Target, the Ras-associating domain of mouse growth factor receptor-bound protein 14: KKQVIKVYSEDETSRALEVPSDITARDVCQLLILKNHYVDDNSWTLFEHLSHIGLERTVEDHELPTEVLSHWGVEEDNKLYLRKNYA

Starting antibody Fv: VH: EVQLVESGGGLVQPGRSLRLSCTASGFTFSDYQMSWVRQAPGKGLEWVAEILKPPPFDHTEYAESVKGRFTISRDDSKSIVYLQMNSLRTEDTALYYCTREQREQNENSGRNSSYFDVWGKGTTVTVSS VL: DIQMTQSPSSVSASVGDRVTITCRASQSVGDLFNWYQQKPGKAPKLLIYAASTLQSGVPSRFSGSGSGTDFTLTISSLQPEDFASYFCQQLYSWPYTFGGGTKVEME

Predicted complex (target, then binder):
């Protein structure tokens, strides 16, 4: 039922989080906001970085990061980032 | 009127288990993160565990010295925080405090201030052969 | 883990003295840093949060300064009720850690 996910910051430091397997991307953001004592101004967003093809996309609030990770290949070195999205 | 009352401490042998309870009153319990802090006889303060409030869920964190042995939990309907202590060791001997974590927006940064504003009187755990 | 090195471990002082206690974090904690007072047989009491903000009801003779790694608690004119132990704390990251404490006792 629980799963470990790793989320990176812009400075390339990371946190490993033990979370419910059905956690949403929005809830992961909320957890990290609390963990880092950030003020929640609704700008914090997860990004998926696909290193092997050099692509990056926002992970939408309703998506499951655990499901996103499940699609990654073993050697792909893909990452989730927590970033402010000023768009 | 705001009060935290700990119970469940006692004398136990190494390797045994105890469950501590902390009953909260005078505030909306479900709005707050809660922690346990311990103090060995004649020693300083050591943070033990924290449980966040939902949303998103009641995430927990532990000091390395207790990870895998202690479990913090909460029952918001009863306004109680628990600390399940398994595989107790003599170095776990301490007075255990329940604390409430207050957070306050810091006008000068993107981070909130945080502090333990309410403490119980503590419950004593003695682990001895 | 962020280590909090508090000094001195004890100080002997007289009523009216200026007392200074320092705390050093092993890495920057910004201003996510607090001071607590603890009298014998009692739970700790919050004195200062956000490095320098006095908690309501705390006398103005207490002040806090610093940011990042180096923090100072000052009691400008020690009173009889100030003989106690003092602890610093960071809440920048889990595990939250306390300094080893400073016992202020009557000379």
């Amino acid at each position: 039922k629980k799963q470990v996910i790793k989320v990176y910051s812009e400075d390339e430091t990371s946190r490993a989080l033990e979370v419910p397997s059905d956690i949403t991307a929005r809830d992961v953001c909320q957890l990290l906001i609390l963990k880092n004592h950030y003020v929640d101004d609704n700008s914090w967003t997860l990004f998926e970085h696909l290193s092997h093809i050099g692509l990056e996309r926002t992970v939408e609030d309703h998506e499951l990061p655990t499901e996103v990770l499940s699609h990654w290949g073993v050697e792909e070195d893909n990452k989730l980032y927590l970033r402010k999205n000023y768009a | 009127e705001v009060q935290l009352v700990e119970s469940g401490g006692g004398l136990v042998q190494p390797g045994r288990s105890l469950r501590l309870s902390c009953t909260a009153s005078g505030f909306t319990f479900s709005d707050y993160q809660m922690s346990w802090v311990r103090q060995a006889p004649g020693k300083g303060l050591e943070w033990v565990a924290e449980i966040l409030k939902p949303p998103p869920f009641d995430h927990t964190e532990y000091a390395e010295s207790v990870k895998g042995r202690f479990t913090i939990s909460r029952d918001d309907s009863k306004s109680i925080v628990y600390l399940q202590m398994n595989s107790l060791r003599t170095e776990d001997t301490a007075l255990y405090y329940c604390t409430r974590e207050q957070r306050e927006q810091n006008e000068n940064s993107g981070r909130n201030s945080s502090y333990f504003d309410v403490w119980g009187k503590g419950t004593t755990v003695t682990v001895s052969s | 883990d962020i280590q909090m090195t508090q000094s001195p471990s004890s100080v002997s002082a007289s009523v009216g003295d200026r007392v200074t206690i320092t705390c050093r974090a092993s890495q920057s904690v910004g201003d996510l840093f607090n001071w607590y007072q603890q009298k014998p047989g009692k739970a700790p009491k919050l004195l200062i949060y956000a490095a320098s903000t006095l908690q309501s009801g705390v006398p103005s003779r207490f002040s806090g300064s610093g940011s990042g790694t180096d923090f100072t608690l000052t009691i400008s004119s020690l009173q009889p009720e100030d003989f106690a132990s003092y602890f610093c704390q960071q809440l920048y990251s889990w595990p939250y850690t306390f300094g080893g404490g400073t016992k202020v006792e009557m000379e």

The site centres on the target helix carrying Asp27, Gln30, Leu31, Leu34 and Lys35, and the following loop, His37 to Val39. The antibody's CDR-H2 lies against the helix, while CDR-H3 and the light chain meet at His37. Binder residues are marked HC (heavy chain) or LC (light chain) and numbered sequentially along each chain; unmarked residues are the target's. All structures and binding outcomes here are computer predictions, not measurements. Each candidate is built on the incumbent, the best design so far.

Candidate 1, HC F57A/R111E with LC L32Y, ranks lower than the starting design. Beforehand, HC Phe57 rests on Pro20, LC Leu32 touches His37, and HC Arg111 lies against His37 and Tyr38 while hydrogen-bonding to the Asn36 backbone. The variant cannot be placed reliably, so no new contacts explain the drop.

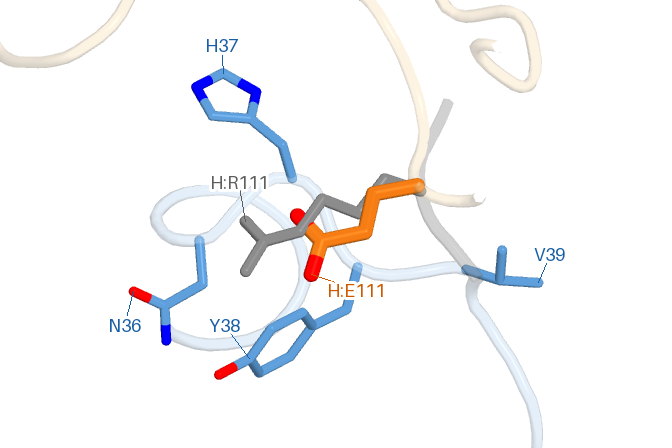
HC R111E beside Asn36 to Val39, with the old side chain gray, the new one orange and target residues blue. Only one of the repeated predictions is pictured each time, with dashes for its possible hydrogen bonds; some don't hold up in repeat predictions, and the text doesn't count them.

Candidate 2, HC P55T/N112H, is predicted to be tolerated, without advantage. HC His112 keeps the main-chain hydrogen bond to His37 and adds packing on Val39, while HC Thr55 only grazes the helix, as the proline does. The added contact brings no net gain, and the incumbent stays.

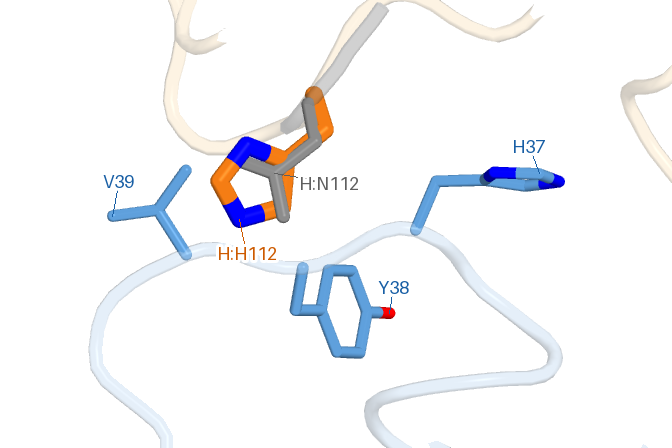
HC N112H with His37, Tyr38 and Val39.

Candidate 3, HC R103F/R111I, is predicted to destabilize the complex. The arginines donate hydrogen bonds to the backbones of Leu34 and Asn36, respectively, which neither hydrophobic side chain can do. With no dependable structure for the variant, however, the cause stays open.

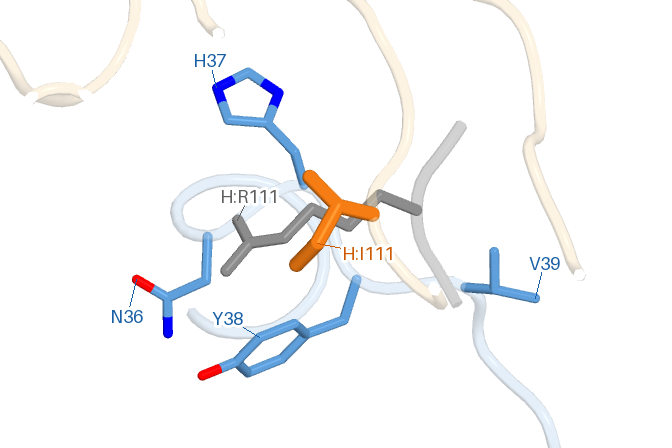
HC R111I next to Asn36 to Val39.

Candidate 4, HC P56M/R111L/N112V, ranks higher and becomes the incumbent. HC Val112 retains the main-chain bond to His37 and adds packing against His37 and Val39. HC Leu111 gives up the Asn36 bond but stays on His37 and Tyr38, and the LC Tyr92 backbone gains a bond to His37. HC Met56 keeps only Asp27 among the proline's partners. Hydrogen bonds from HC Arg103 to Leu34 and HC Gly110 to Val39 also go. Nonpolar packing on the target loop may outweigh these losses, though no swap is isolated.

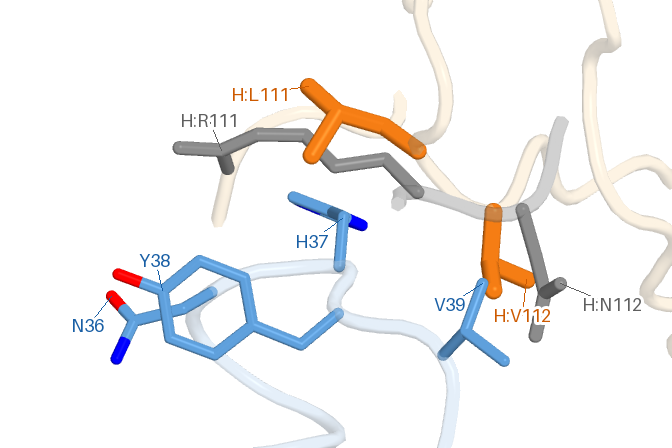
HC R111L/N112V along Asn36 to Val39.

Candidate 5, HC P54L/M56S, is predicted to stabilize the complex and is carried forward. HC Leu54 reaches Gln30 and Leu31, where the proline has no lasting contact. HC Ser56 replaces methionine's packing on Asp27 with hydrogen bonds from its backbone and side chain, and HC Pro55 settles against Arg26, Asp27 and Gln30. A small hydroxyl donor suits a carboxylate, and leucine suits nonpolar Leu31, so either swap or both could contribute.

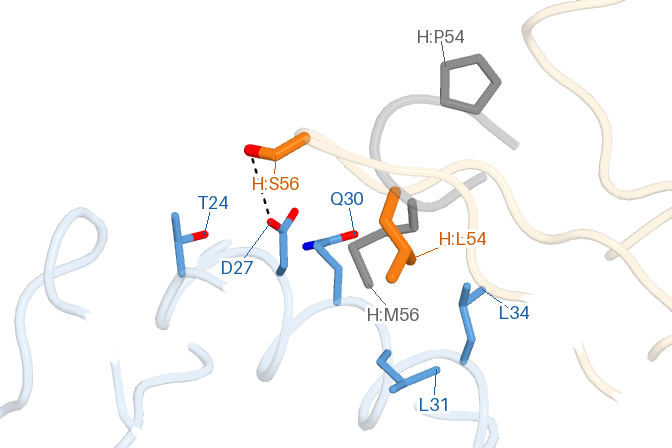
HC P54L/M56S near Asp27, Gln30 and Leu31, with the old binder laid onto the new pose.

Candidate 6, HC F57Y/S114D with LC L32Y, ranks level with the incumbent and is not kept. HC Phe57 by now covers Pro20, Ile23 and Asp27, and tyrosine does the same; LC Tyr32 stays on His37. HC Asp114 gains a hydrogen bond to His37, but HC Val112 and LC Leu91 lose backbone bonds to that residue, so gains and losses may cancel.

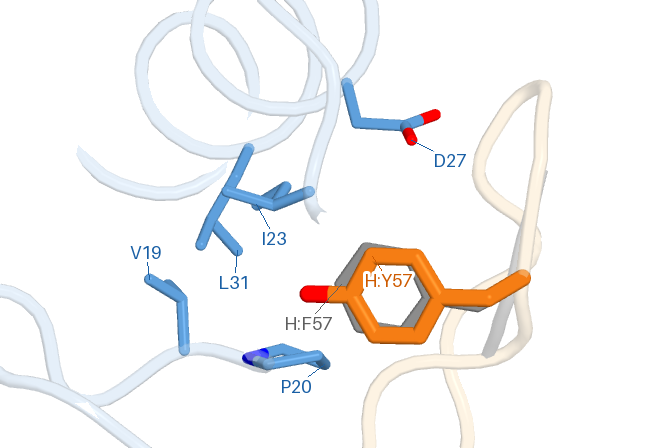
HC F57Y with Pro20, Ile23 and Asp27.

Candidate 7, HC E104K with LC L32F, is predicted to be harmless but no improvement. HC position 104 has no steady hold on the target with either charge. LC Phe32 takes over leucine's packing on His37, and CDR-H3 gains contacts with Tyr38 as LC Leu91 loses its His37 bond. The incumbent stands.

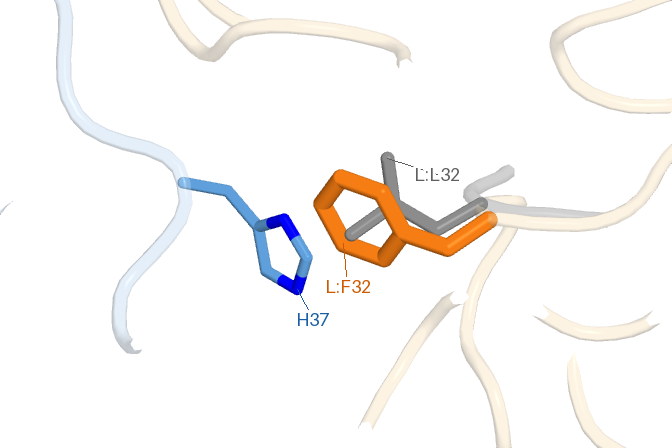
LC L32F beside His37.

Candidate 8, HC P55N/R103S, ranks slightly lower. HC Asn55 trades proline's packing on the helix for backbone hydrogen bonds to Asp27 and Gln30, and the short HC Ser103 loses arginine's contact with Leu34. The new bonds seem not quite to repay the lost packing.

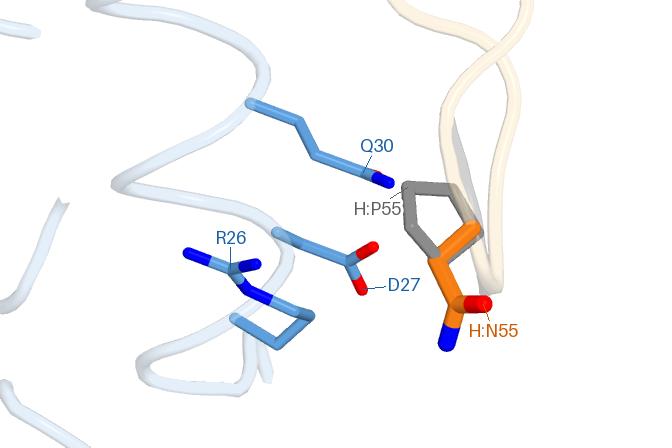
HC P55N against Arg26, Asp27 and Gln30.

Candidate 9, HC P55Y with LC L32T, is predicted to be damaging. HC Tyr55 keeps proline's packing partners and adds backbone bonds to Asp27 and Gln30, while LC Thr32 still touches His37. These contacts do not account for the decline.

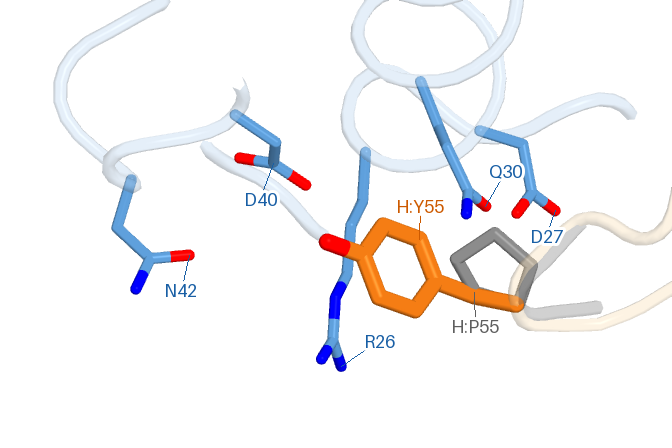
HC P55Y among Arg26, Asp27, Gln30, Asp40 and Asn42.

Candidate 10, HC F57A with LC W94L, leaves the ranking about unchanged and is set aside. HC Ala57 lets go of Pro20 and Ile23, and LC Leu94 only brushes Lys35, where tryptophan packs. Salt bridges absent from the incumbent link HC Glu61 to Lys35 and HC Lys67 to Glu18, perhaps compensating for the missing rings.

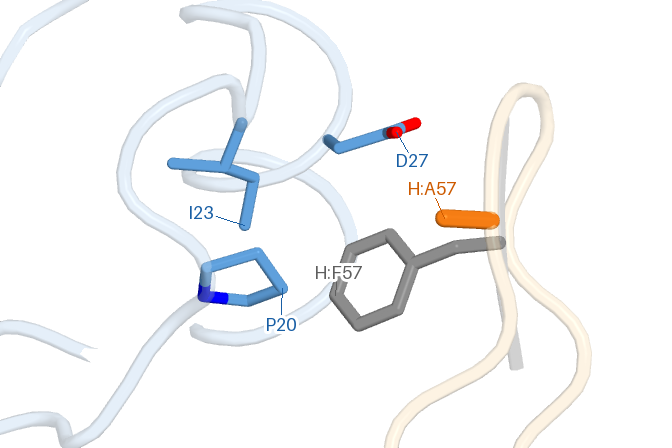
HC F57A with Pro20, Ile23 and Asp27.

Candidate 11, HC L111H with LC Y92N, is predicted to be neutral, so the incumbent remains. HC His111 lies against His37 as leucine does. LC Asn92 loses the backbone bond to His37, possibly offset by a salt bridge between HC Lys67 and Glu18.

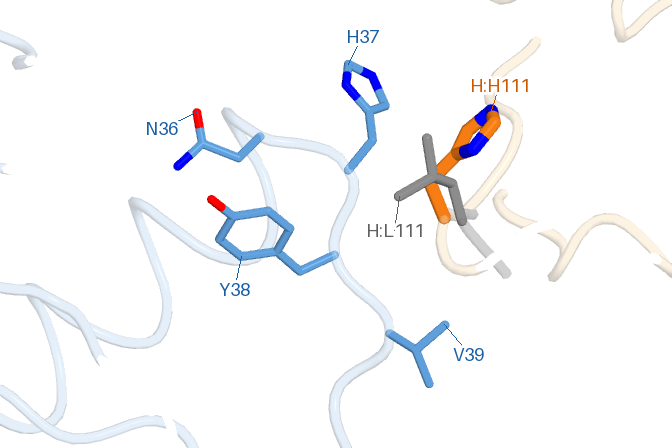
HC L111H beside Asn36 to Val39.

Candidate 12, HC F57Y/L111R, ranks about the same and is not adopted. HC Tyr57 preserves the ring's contacts. HC Arg111 recovers its bond to the Asn36 backbone and leans on Tyr38, but His37 loses packing from HC Val112 and its bond to LC Tyr92. This looks like an even exchange.

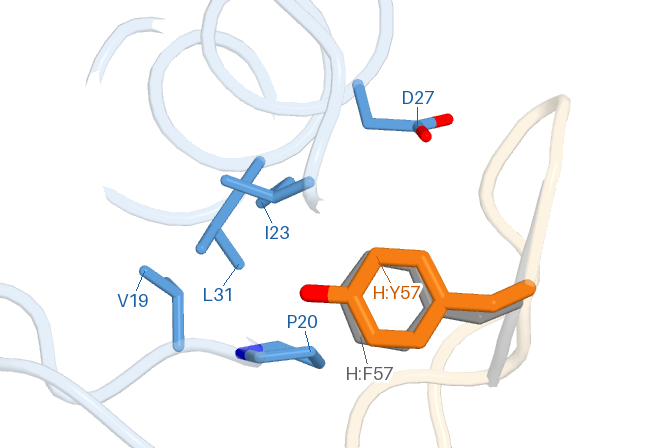
HC F57Y near Val19, Pro20, Ile23, Asp27 and Leu31.

Candidate 13, HC P55H/F57N/H59V/R103I, is predicted to be harmful. HC His55 and HC Asn57 form new hydrogen bonds to the helix, and HC Val59 stays on Leu31. However, the ring on Pro20 and Ile23 is gone, HC Ser56 loses its side-chain bond to Asp27, and Leu34 loses packing from HC Leu52 and HC position 103. Uncovering these nonpolar residues may contribute, but the swaps cannot be separated.

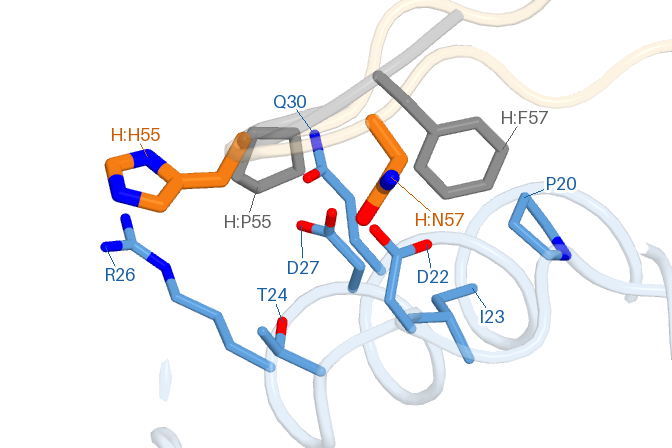
HC P55H/F57N with Pro20, Ile23, Arg26, Asp27 and Gln30.

Candidate 14, HC F57V/V112H, ranks lower. HC Val57 falls short of Pro20 and Ile23, while HC His112 adds bonds to the backbones of His37 and Tyr38 but gives up Val39. Ring loss is tolerated in candidate 10, so the cost may lie in losing HC Val112, or in losing the ring without that candidate's salt bridges.

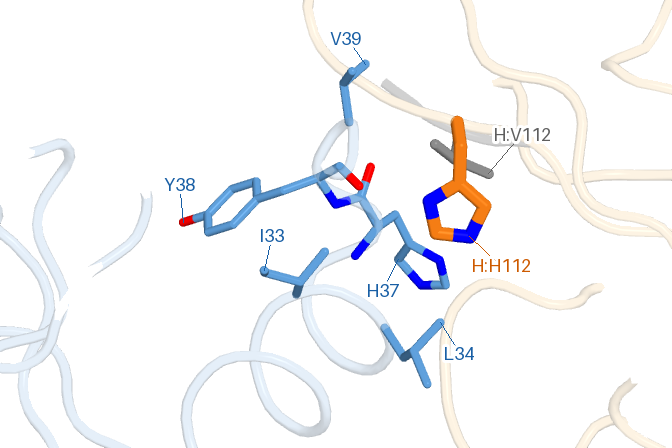
HC V112H with Ile33, Leu34 and His37 to Val39.

Candidate 15, HC F57Y with LC G30R/F33L/W94L, is predicted to be advantageous and replaces the incumbent. HC Tyr57 keeps Pro20, Ile23 and Asp27. LC Leu94 makes little contact with Lys35, which again pairs with HC Glu61, and LC Tyr92 gains packing on His37. LC positions 30 and 33 have no persistent target contact before or after, so any effect is presumably indirect. HC F57Y and LC W94L each also occur in neutral candidates, and no single swap earns the credit.

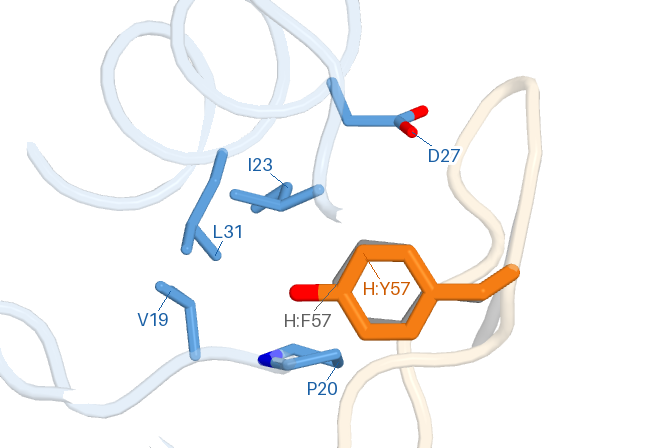
HC F57Y against Pro20, Ile23 and Asp27.

Candidate 15 is the best overall and ranks far higher than the start. It carries HC P54L/P56S/F57Y/R111L/N112V and LC G30R/F33L/W94L.

Final design: VH: EVQLVESGGGLVQPGRSLRLSCTASGFTFSDYQMSWVRQAPGKGLEWVAEILKLPSYDHTEYAESVKGRFTISRDDSKSIVYLQMNSLRTEDTALYYCTREQREQNENSGLVSSYFDVWGKGTTVTVSS VL: DIQMTQSPSSVSASVGDRVTITCRASQSVRDLLNWYQQKPGKAPKLLIYAASTLQSGVPSRFSGSGSGTDFTLTISSLQPEDFASYFCQQLYSLPYTFGGGTKVEME

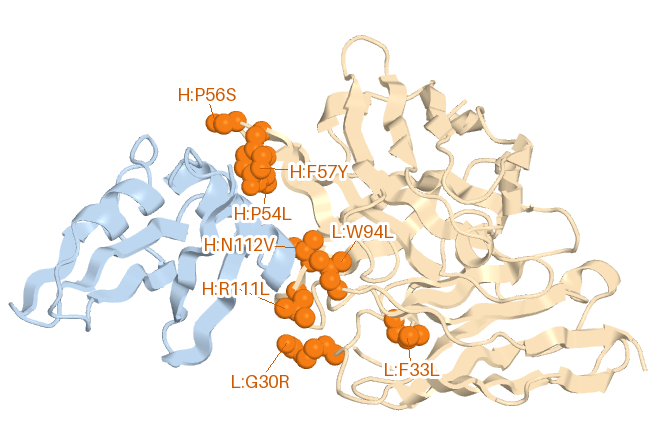
The whole final complex, with the target pale blue, the binder pale orange and side chains that differ from the start as orange spheres.

Along the target helix, the predictions favor close packing with a well-placed hydrogen-bond donor: leucine at HC 54 over Gln30 and Leu31, proline at HC 55, and a small hydroxyl at HC 56 for Asp27. Phenylalanine or tyrosine at HC 57 covers Pro20 and Ile23, though the ring is not indispensable. HC Leu52 and HC Arg103 cover Leu34, and acidic HC Glu61 pairs with Lys35.

On the target loop, they favor enclosing His37, with backbone bonds from HC Val112, LC Leu91 and LC Tyr92 and a compact nonpolar side chain at HC 112 that also reaches Val39. HC 111 accepts leucine, histidine or arginine, and LC 32 accepts leucine or an aromatic ring.

The predictions disfavor replacing HC Arg103, replacing HC Pro55 once it sits against the helix, and giving up nonpolar packing for extra hydrogen bonds. Because every candidate combines swaps, each of these preferences is an inference.